A tyrosine on a loop, with an arginine beside it, marks one end of this site on a nucleoside 2-deoxyribosyltransferase from Bacteroidales. The rest is largely helical, with hydrophobic side chains flanked by charged ones.

Target sequence: MKRILHTCMICLMVLASCSSDEDAVYMLRPHEELPEGVETDRGFTKVFLAGTIDMGNSRDWQAELFEEFKSRGGRYILFNPRQGHWDPSRPGEMDYQVRWELSHLEEADIIIMYIIGSSKSPITLLEMGLHAKGRKLHVICEEDFYRFDNVQITCDYYGVPFYTSMEEFINTEKL

Starting minibinder, 69 residues: GKEEEKARDYALKQDYWDQMMAVMQQIAETVDNNPPSSPAAEARLIALEAEFAQLYAQFLEAVRRLEQL

A model of the two together, with the target as the first chain:
Amino acid sequence: MKRILHTCMICLMVLASCSSDEDAVYMLRPHEELPEGVETDRGFTKVFLAGTIDMGNSRDWQAELFEEFKSRGGRYILFNPRQGHWDPSRPGEMDYQVRWELSHLEEADIIIMYIIGSSKSPITLLEMGLHAKGRKLHVICEEDFYRFDNVQITCDYYGVPFYTSMEEFINTEKL
Amino acid sequence: GKEEEKARDYALKQDYWDQMMAVMQQIAETVDNNPPSSPAAEARLIALEAEFAQLYAQFLEAVRRLEQL
């Protein structure tokens, strides 16, 4: 009887000692900080959520991906350039935003780039060109984007994973 | 001195950014105001996109210089 109880106590201690690999998914936005004790280079995969933010569009695709990552588990920090309280009148805000994006693109292990079909911005095309060779980039480009063929051909040429909808990305990509 | 150099470099960075935004507006207008596959619109888009790419490279270099000051 004592030997059985001692064995159960040891098993419980072993289970308790395995907690260091717990799933955790955080989102970091401009002007935010990670919780105390969370370090970006300590067992986290860092994911930059690049792409068009359509002002007046109801779809917050960054929030959709955050929920998807949380449901899958793992250890991720999502860098989300979308601000909830954007104030362009704040002195230096544009400069801060650009520097924040550039530094977190460099730090990220994975870049998920979402190009909304109604977008006319060439910035995402230039960012795609900068990162296509780095093996970080995953591209979601809606078919009505005015440069869709250029995006598709470029991704094919460099072996960049390419999807035509967020739904396709979520259903097929195993990040 | 350094404050004057920083102010000049900051103004130059802002000027590149403003030019980028103006070119982006022209890209949007060209796409919105022309039928798909218009040859004249395509030629204009290629020129505007090339101009934007050069301005973007100059903007990023200005950002890099200010970071080092």

None of these binders has been made or tested, and all structures and binding effects are predictions. The binder meets the target with two helices. Every substitution is in the binder, and each variant is compared with the parent, the best design so far.

Q: Would you expect p.Leu66Val to destabilise the binder–target complex?

A: No, predicted stability stays about the same. Leu66, on binder helix 2, only grazes the target's Arg99, and valine grazes both Arg99 and Asp95. There seems to be little for a shorter side chain to lose, and the parent stays.

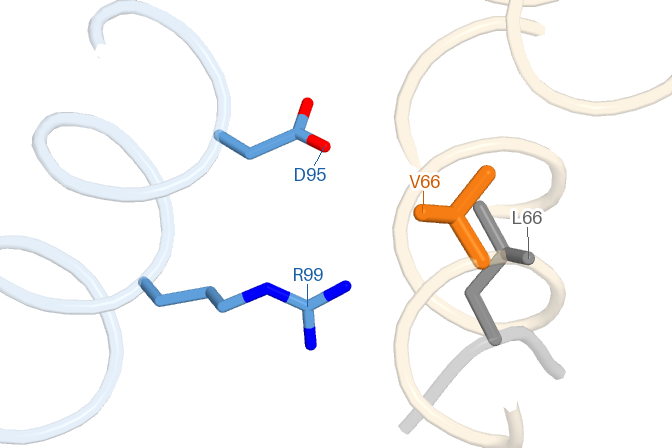
The p.Leu66Val site, with the old side chain in gray, the new one in orange and target Asp95 and Arg99 in blue. Here and below, any dashes link polar atoms that lie close in one sampled model; the text counts only contacts that most of the models share.

Q: If p.Tyr10Lys were made, would binding suffer?

A: No, it is predicted to hold steady. On binder helix 1, Tyr10 brushes the target's Gly92 and Asp95. Lysine could in principle pair with that aspartate, but it finds no lasting contact and is not adopted.

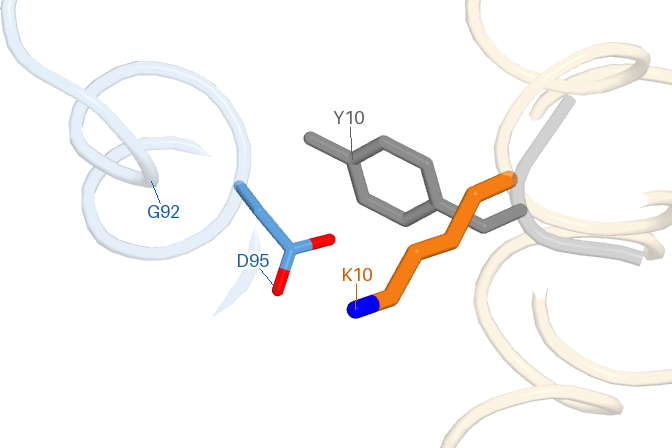
The p.Tyr10Lys site with target Gly92 and Asp95.

Q: Would the binder bind better or worse after p.Leu45Glu?

A: Far worse, by prediction. Leu45 on binder helix 2 rests against the target's Tyr146, whereas the variant cannot be placed reliably on the target, so its contacts are unknown. A carboxylate may be costly beside the aromatic ring and the binder's acidic Glu42 and Glu49. Leucine stays.

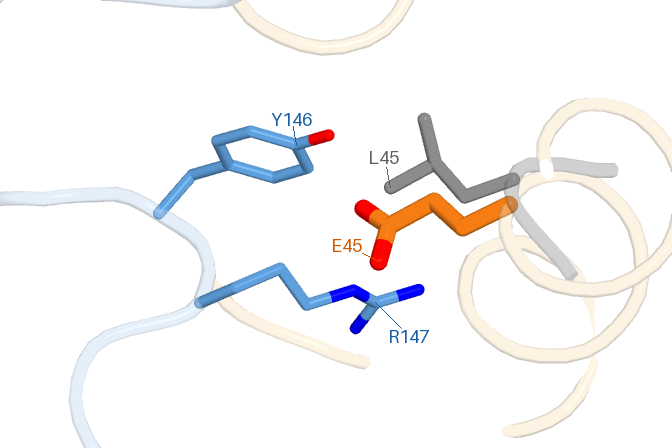
The p.Leu45Glu variant laid onto the parent's pose, with target Tyr146 and Arg147.

Q: True or false: the p.Phe52Leu variant would outperform the parent in binding the target.

A: False, the two are predicted to roughly tie. Phe52 on binder helix 2 covers the target's Pro122, Ile123 and Leu126. Leucine keeps Pro122 and Leu126, while the binder's Tyr56 takes up Ile123, which may compensate. The parent keeps phenylalanine.

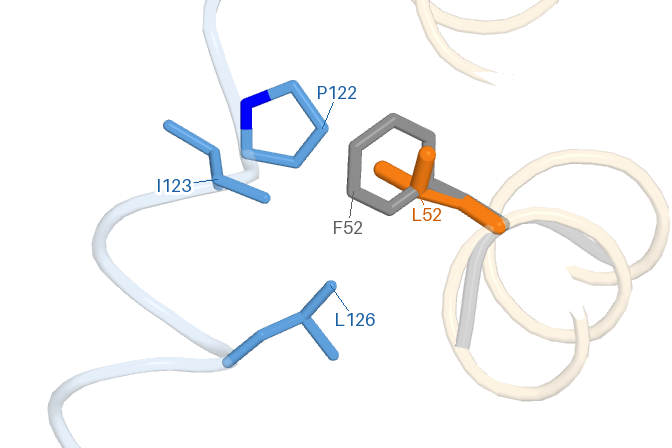
The p.Phe52Leu site with target Pro122, Ile123 and Leu126.

Q: Would you expect p.Met24Glu to destabilise the complex?

A: No, the modelled complex is stabilised. Met24 on binder helix 1 lies against the target's Ser121, Pro122 and Ile123. Glutamate keeps only Ser121, but adds a hydrogen bond to it. A polar partner for this loop serine plausibly outweighs the lost packing, which includes that of binder Leu45 on target Tyr146. This variant becomes the parent.

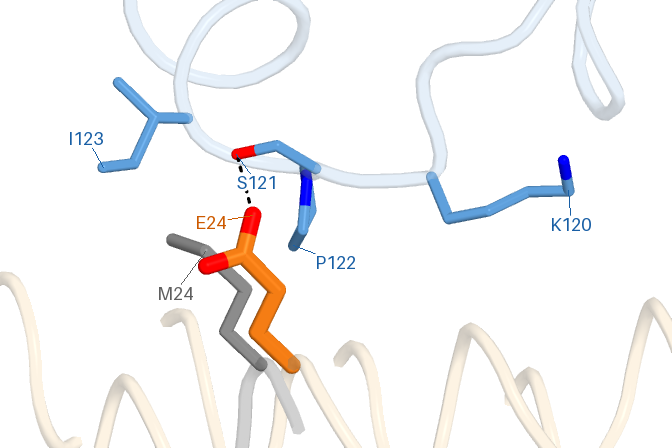
The p.Met24Glu site with target Lys120, Ser121, Pro122 and Ile123.

Q: If p.Leu66Val were made in this new parent, would binding suffer?

A: No, computed binding holds about level. Here the binder's Leu66 has a backbone hydrogen bond with target Arg99, a residue that valine merely skims. That bond apparently contributes little, and the parent is unchanged.

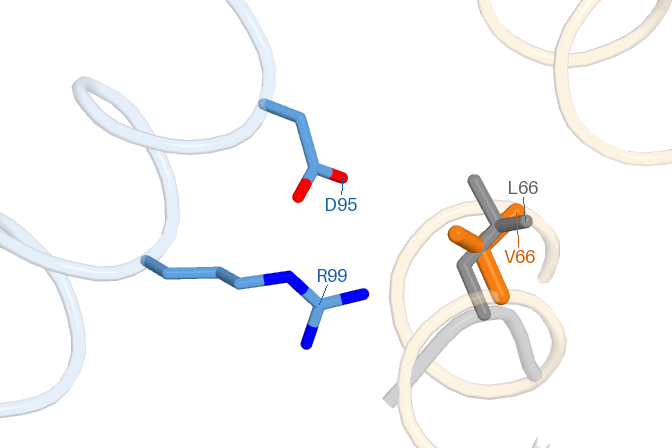
The p.Leu66Val site with target Asp95 and Arg99.

Q: Would the binder bind better or worse after p.Lys13Val?

A: Better, the prediction says. Lys13 on binder helix 1 forms a salt bridge with target Asp95, while valine sits against target Met94 instead. Binder Tyr10 also settles onto target Gly92 and Asp95, and binder Leu66 onto Asp95, although binder Ala53 leaves target Leu126. Exposed salt bridges often yield little because water competes for both charges, so closer packing may be the better trade. Val13 is carried forward.

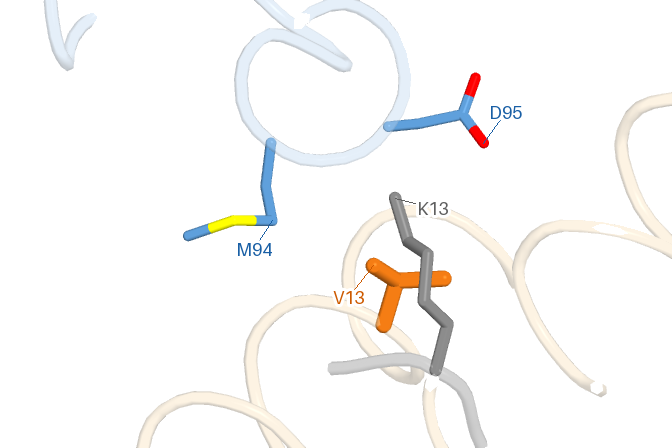
The p.Lys13Val site with target Met94 and Asp95.

Q: True or false: the p.Val63Trp variant would outperform the parent.

A: False, it is predicted to underperform. Val63 on binder helix 2 fits against the target's Val98 and Arg99, with a backbone hydrogen bond to the latter. Tryptophan retains only Val98, suggesting that its large ring disturbs the close approach to this target helix. Valine stays.

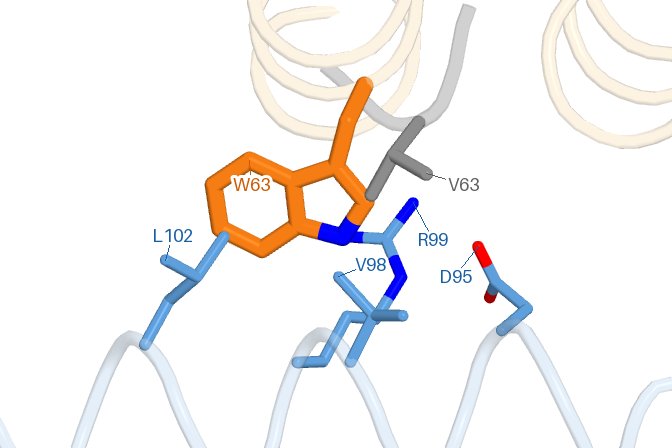
The p.Val63Trp site with target Asp95, Val98, Arg99 and Leu102.

Q: Would you expect p.Ile46Asp to destabilise the complex?

A: No, computed stability is much the same. Ile46 on binder helix 2 hardly reaches target Arg147, whereas aspartate forms a salt bridge with it. Binder Leu45 regains target Tyr146, but the bridge from binder Asp32 to target Lys120 is lost. These changes may offset one another, and the parent stands.

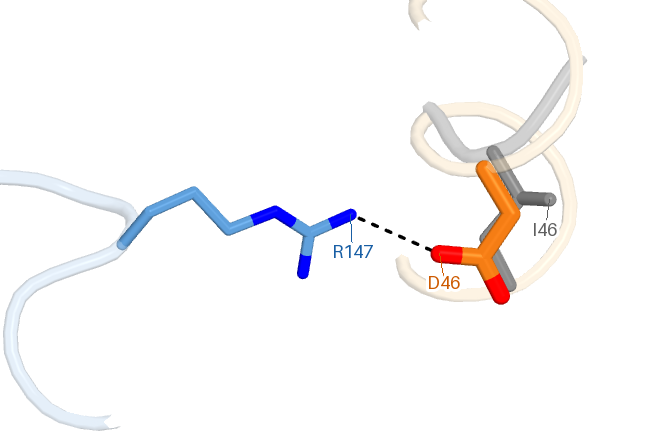
The p.Ile46Asp site with target Arg147.

Q: If p.Tyr10Leu were made, would binding suffer?

A: No, it is expected to hold steady. The binder's Tyr10 now lies across target Pro91, Gly92 and Asp95, and leucine makes only glancing contact with the last two. The ring's packing therefore seems dispensable, though the parent retains it.

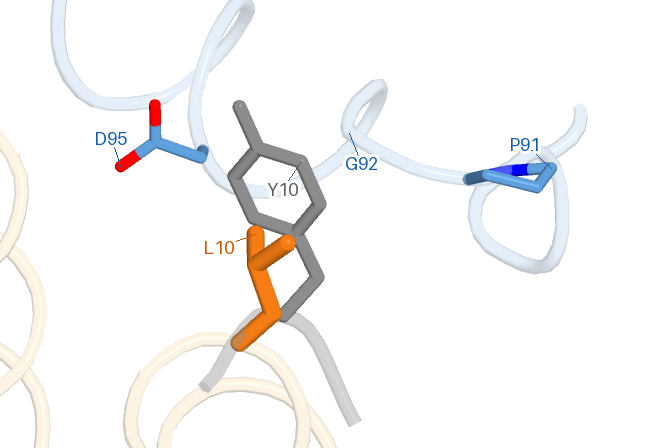
The p.Tyr10Leu site with target Pro91, Gly92 and Asp95.

Q: Would the binder bind better or worse after p.Leu66Phe?

A: Neither, predicted binding is similar. Both side chains lean on target Asp95, and binder Tyr10 gains a hydrogen bond to the backbone of target Arg90. An aspartate probably offers a larger hydrophobic group little extra to hold. Leucine remains.

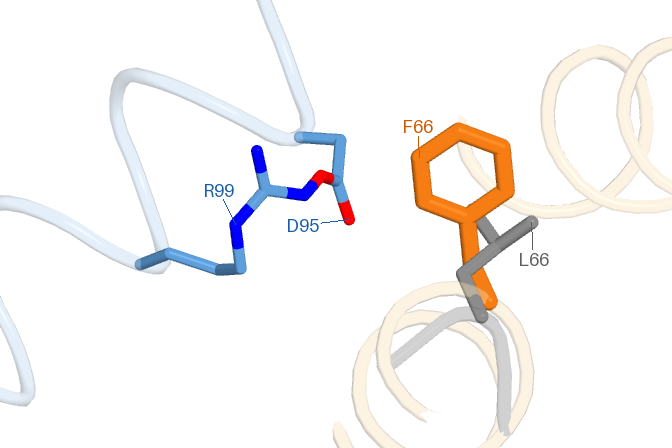
The p.Leu66Phe site with target Asp95 and Arg99.

Q: True or false: the p.Arg64Val variant would outperform the parent.

A: False, the prediction is a near tie. At this position on binder helix 2, arginine and valine alike scarcely meet target Arg99. Removing a like charge might have helped, but the contact seems too marginal to matter. The substitution is not kept.

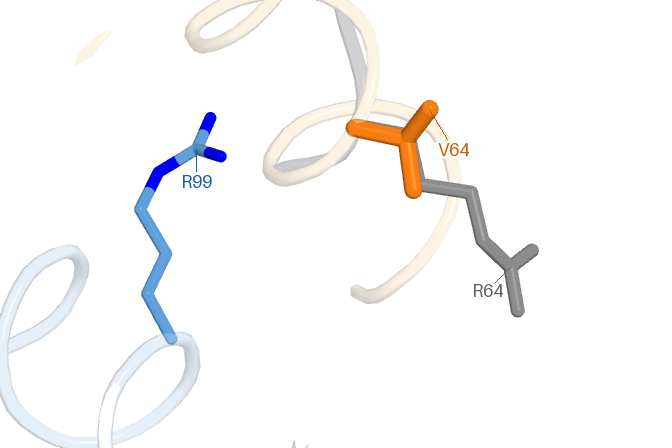
The p.Arg64Val site with target Arg99.

Q: Would you expect p.Phe59Met to destabilise the complex?

A: No, the complex is predicted to be more stable. Phe59 on binder helix 2 contacts target Met94 and Val98, and methionine keeps only Val98. Elsewhere, binder Val13 gains packing against target Asp95, binder Gln14 against target Met94, and binder Ala53 against target Leu126. The slimmer, flexible side chain may let both helices seat more closely. This variant becomes the parent.

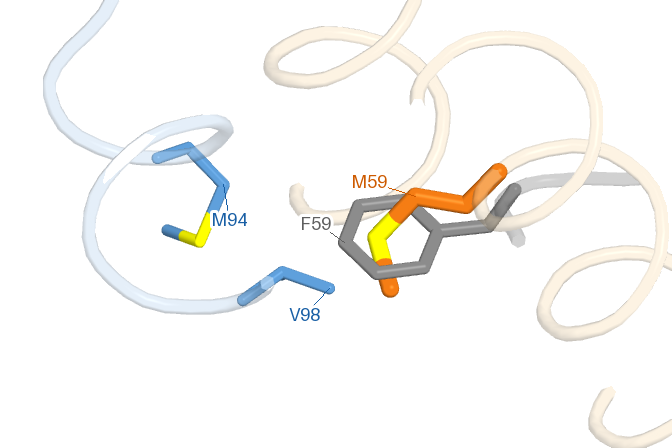
The p.Phe59Met site with target Met94 and Val98.

Q: If p.Ile46Asp were made in this parent, would binding suffer?

A: No, modelled binding holds steady. Aspartate again turns a faint contact with target Arg147 into a salt bridge, and binder Leu45 returns to target Tyr146. No bridge is lost this time, so the contacts do not explain the lack of gain. Isoleucine stays.

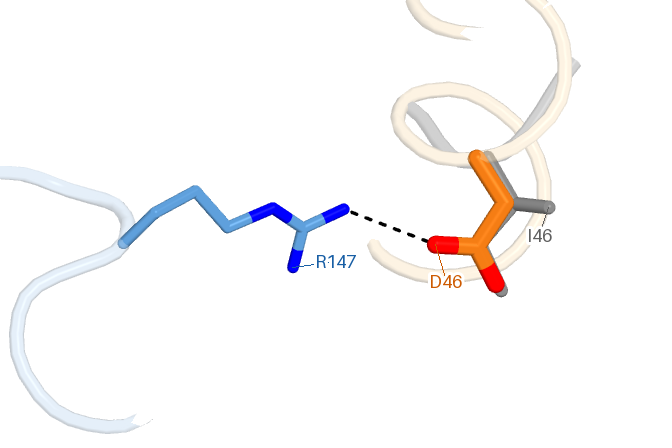
The p.Ile46Asp site beside target Arg147.

Q: Would the binder bind better or worse after p.Leu45Met?

A: Neither, binding is expected to be similar. In this parent the binder's Leu45 just brushes target Arg147, while methionine reaches target Tyr146. Since restoring that packing brings no clear benefit, the earlier glutamate result probably reflects charge more than a lost contact. Leucine is retained.

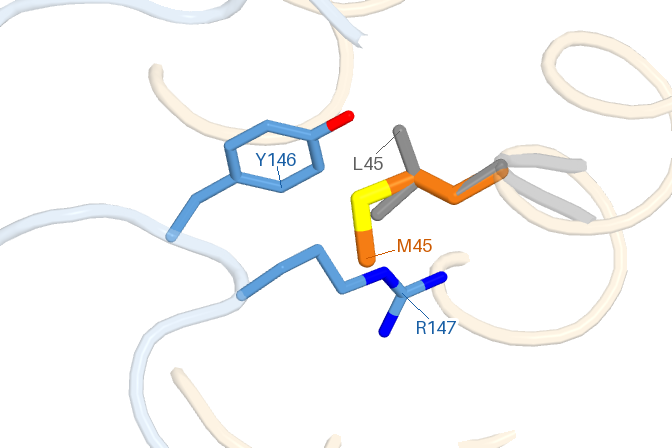
The p.Leu45Met site with target Tyr146 and Arg147.

Q: True or false: the p.Glu42Gln variant would outperform the parent.

A: False, their computed binding is about equal. Glu42 on binder helix 2 forms a salt bridge with target Arg147, and glutamine replaces it with a hydrogen bond. A neutral partner may suffice because binder Glu49 also pairs with that arginine. The parent is unchanged.

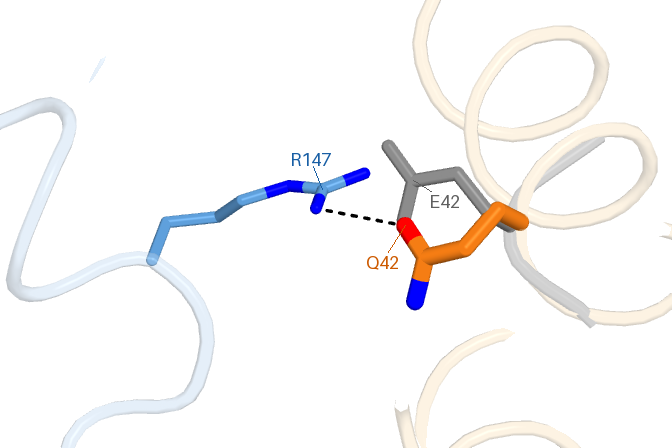
The p.Glu42Gln site with target Arg147.

The best design overall is p.Lys13Val/p.Met24Glu/p.Phe59Met. It is predicted to bind far better than the start, and its interface is modelled with confidence.

Final sequence: GKEEEKARDYALVQDYWDQMMAVEQQIAETVDNNPPSSPAAEARLIALEAEFAQLYAQMLEAVRRLEQL

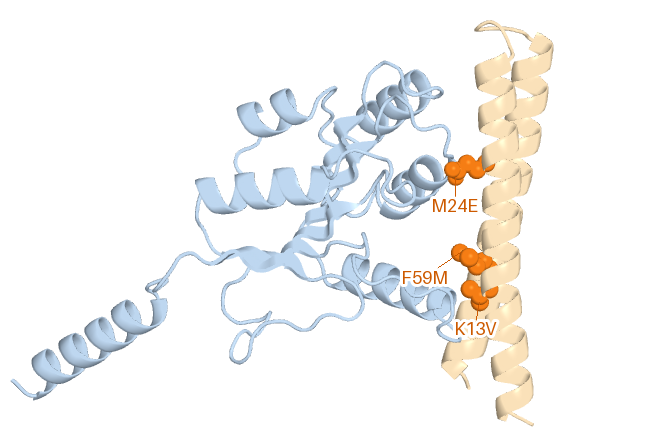
The final complex, with the target in pale blue, the binder in pale orange and the side chains of p.Lys13Val/p.Met24Glu/p.Phe59Met as orange spheres.

The predictions favor a binder with a closely fitting hydrophobic face over the target's helices. Binder Val13 and Trp17 cover target Met94, binder Met59 and Val63 meet target Val98, and binder Phe52, Ala53 and Tyr56 gather around target Leu126. Moderate size suits this face: valine is preferred to lysine at binder position 13, methionine to phenylalanine at 59 and valine to tryptophan at 63, while leucine is enough at 52.

At the target's loops, the favored design mixes polar partners with packing. Binder Glu24 hydrogen bonds to target Ser121 and is preferred to methionine. Binder Ile27 and Val31 lie against target Tyr146, and binder Asp32 and Glu49 pair with target Lys120 and Arg147 respectively, although no variant tests these four binder positions.

The predictions argue against a negative charge at binder position 45, where leucine or methionine serves, and against a bulky ring at 63. The substitutions tried at binder positions 10, 42, 46, 64 and 66 make little predicted difference, even when they add a salt bridge.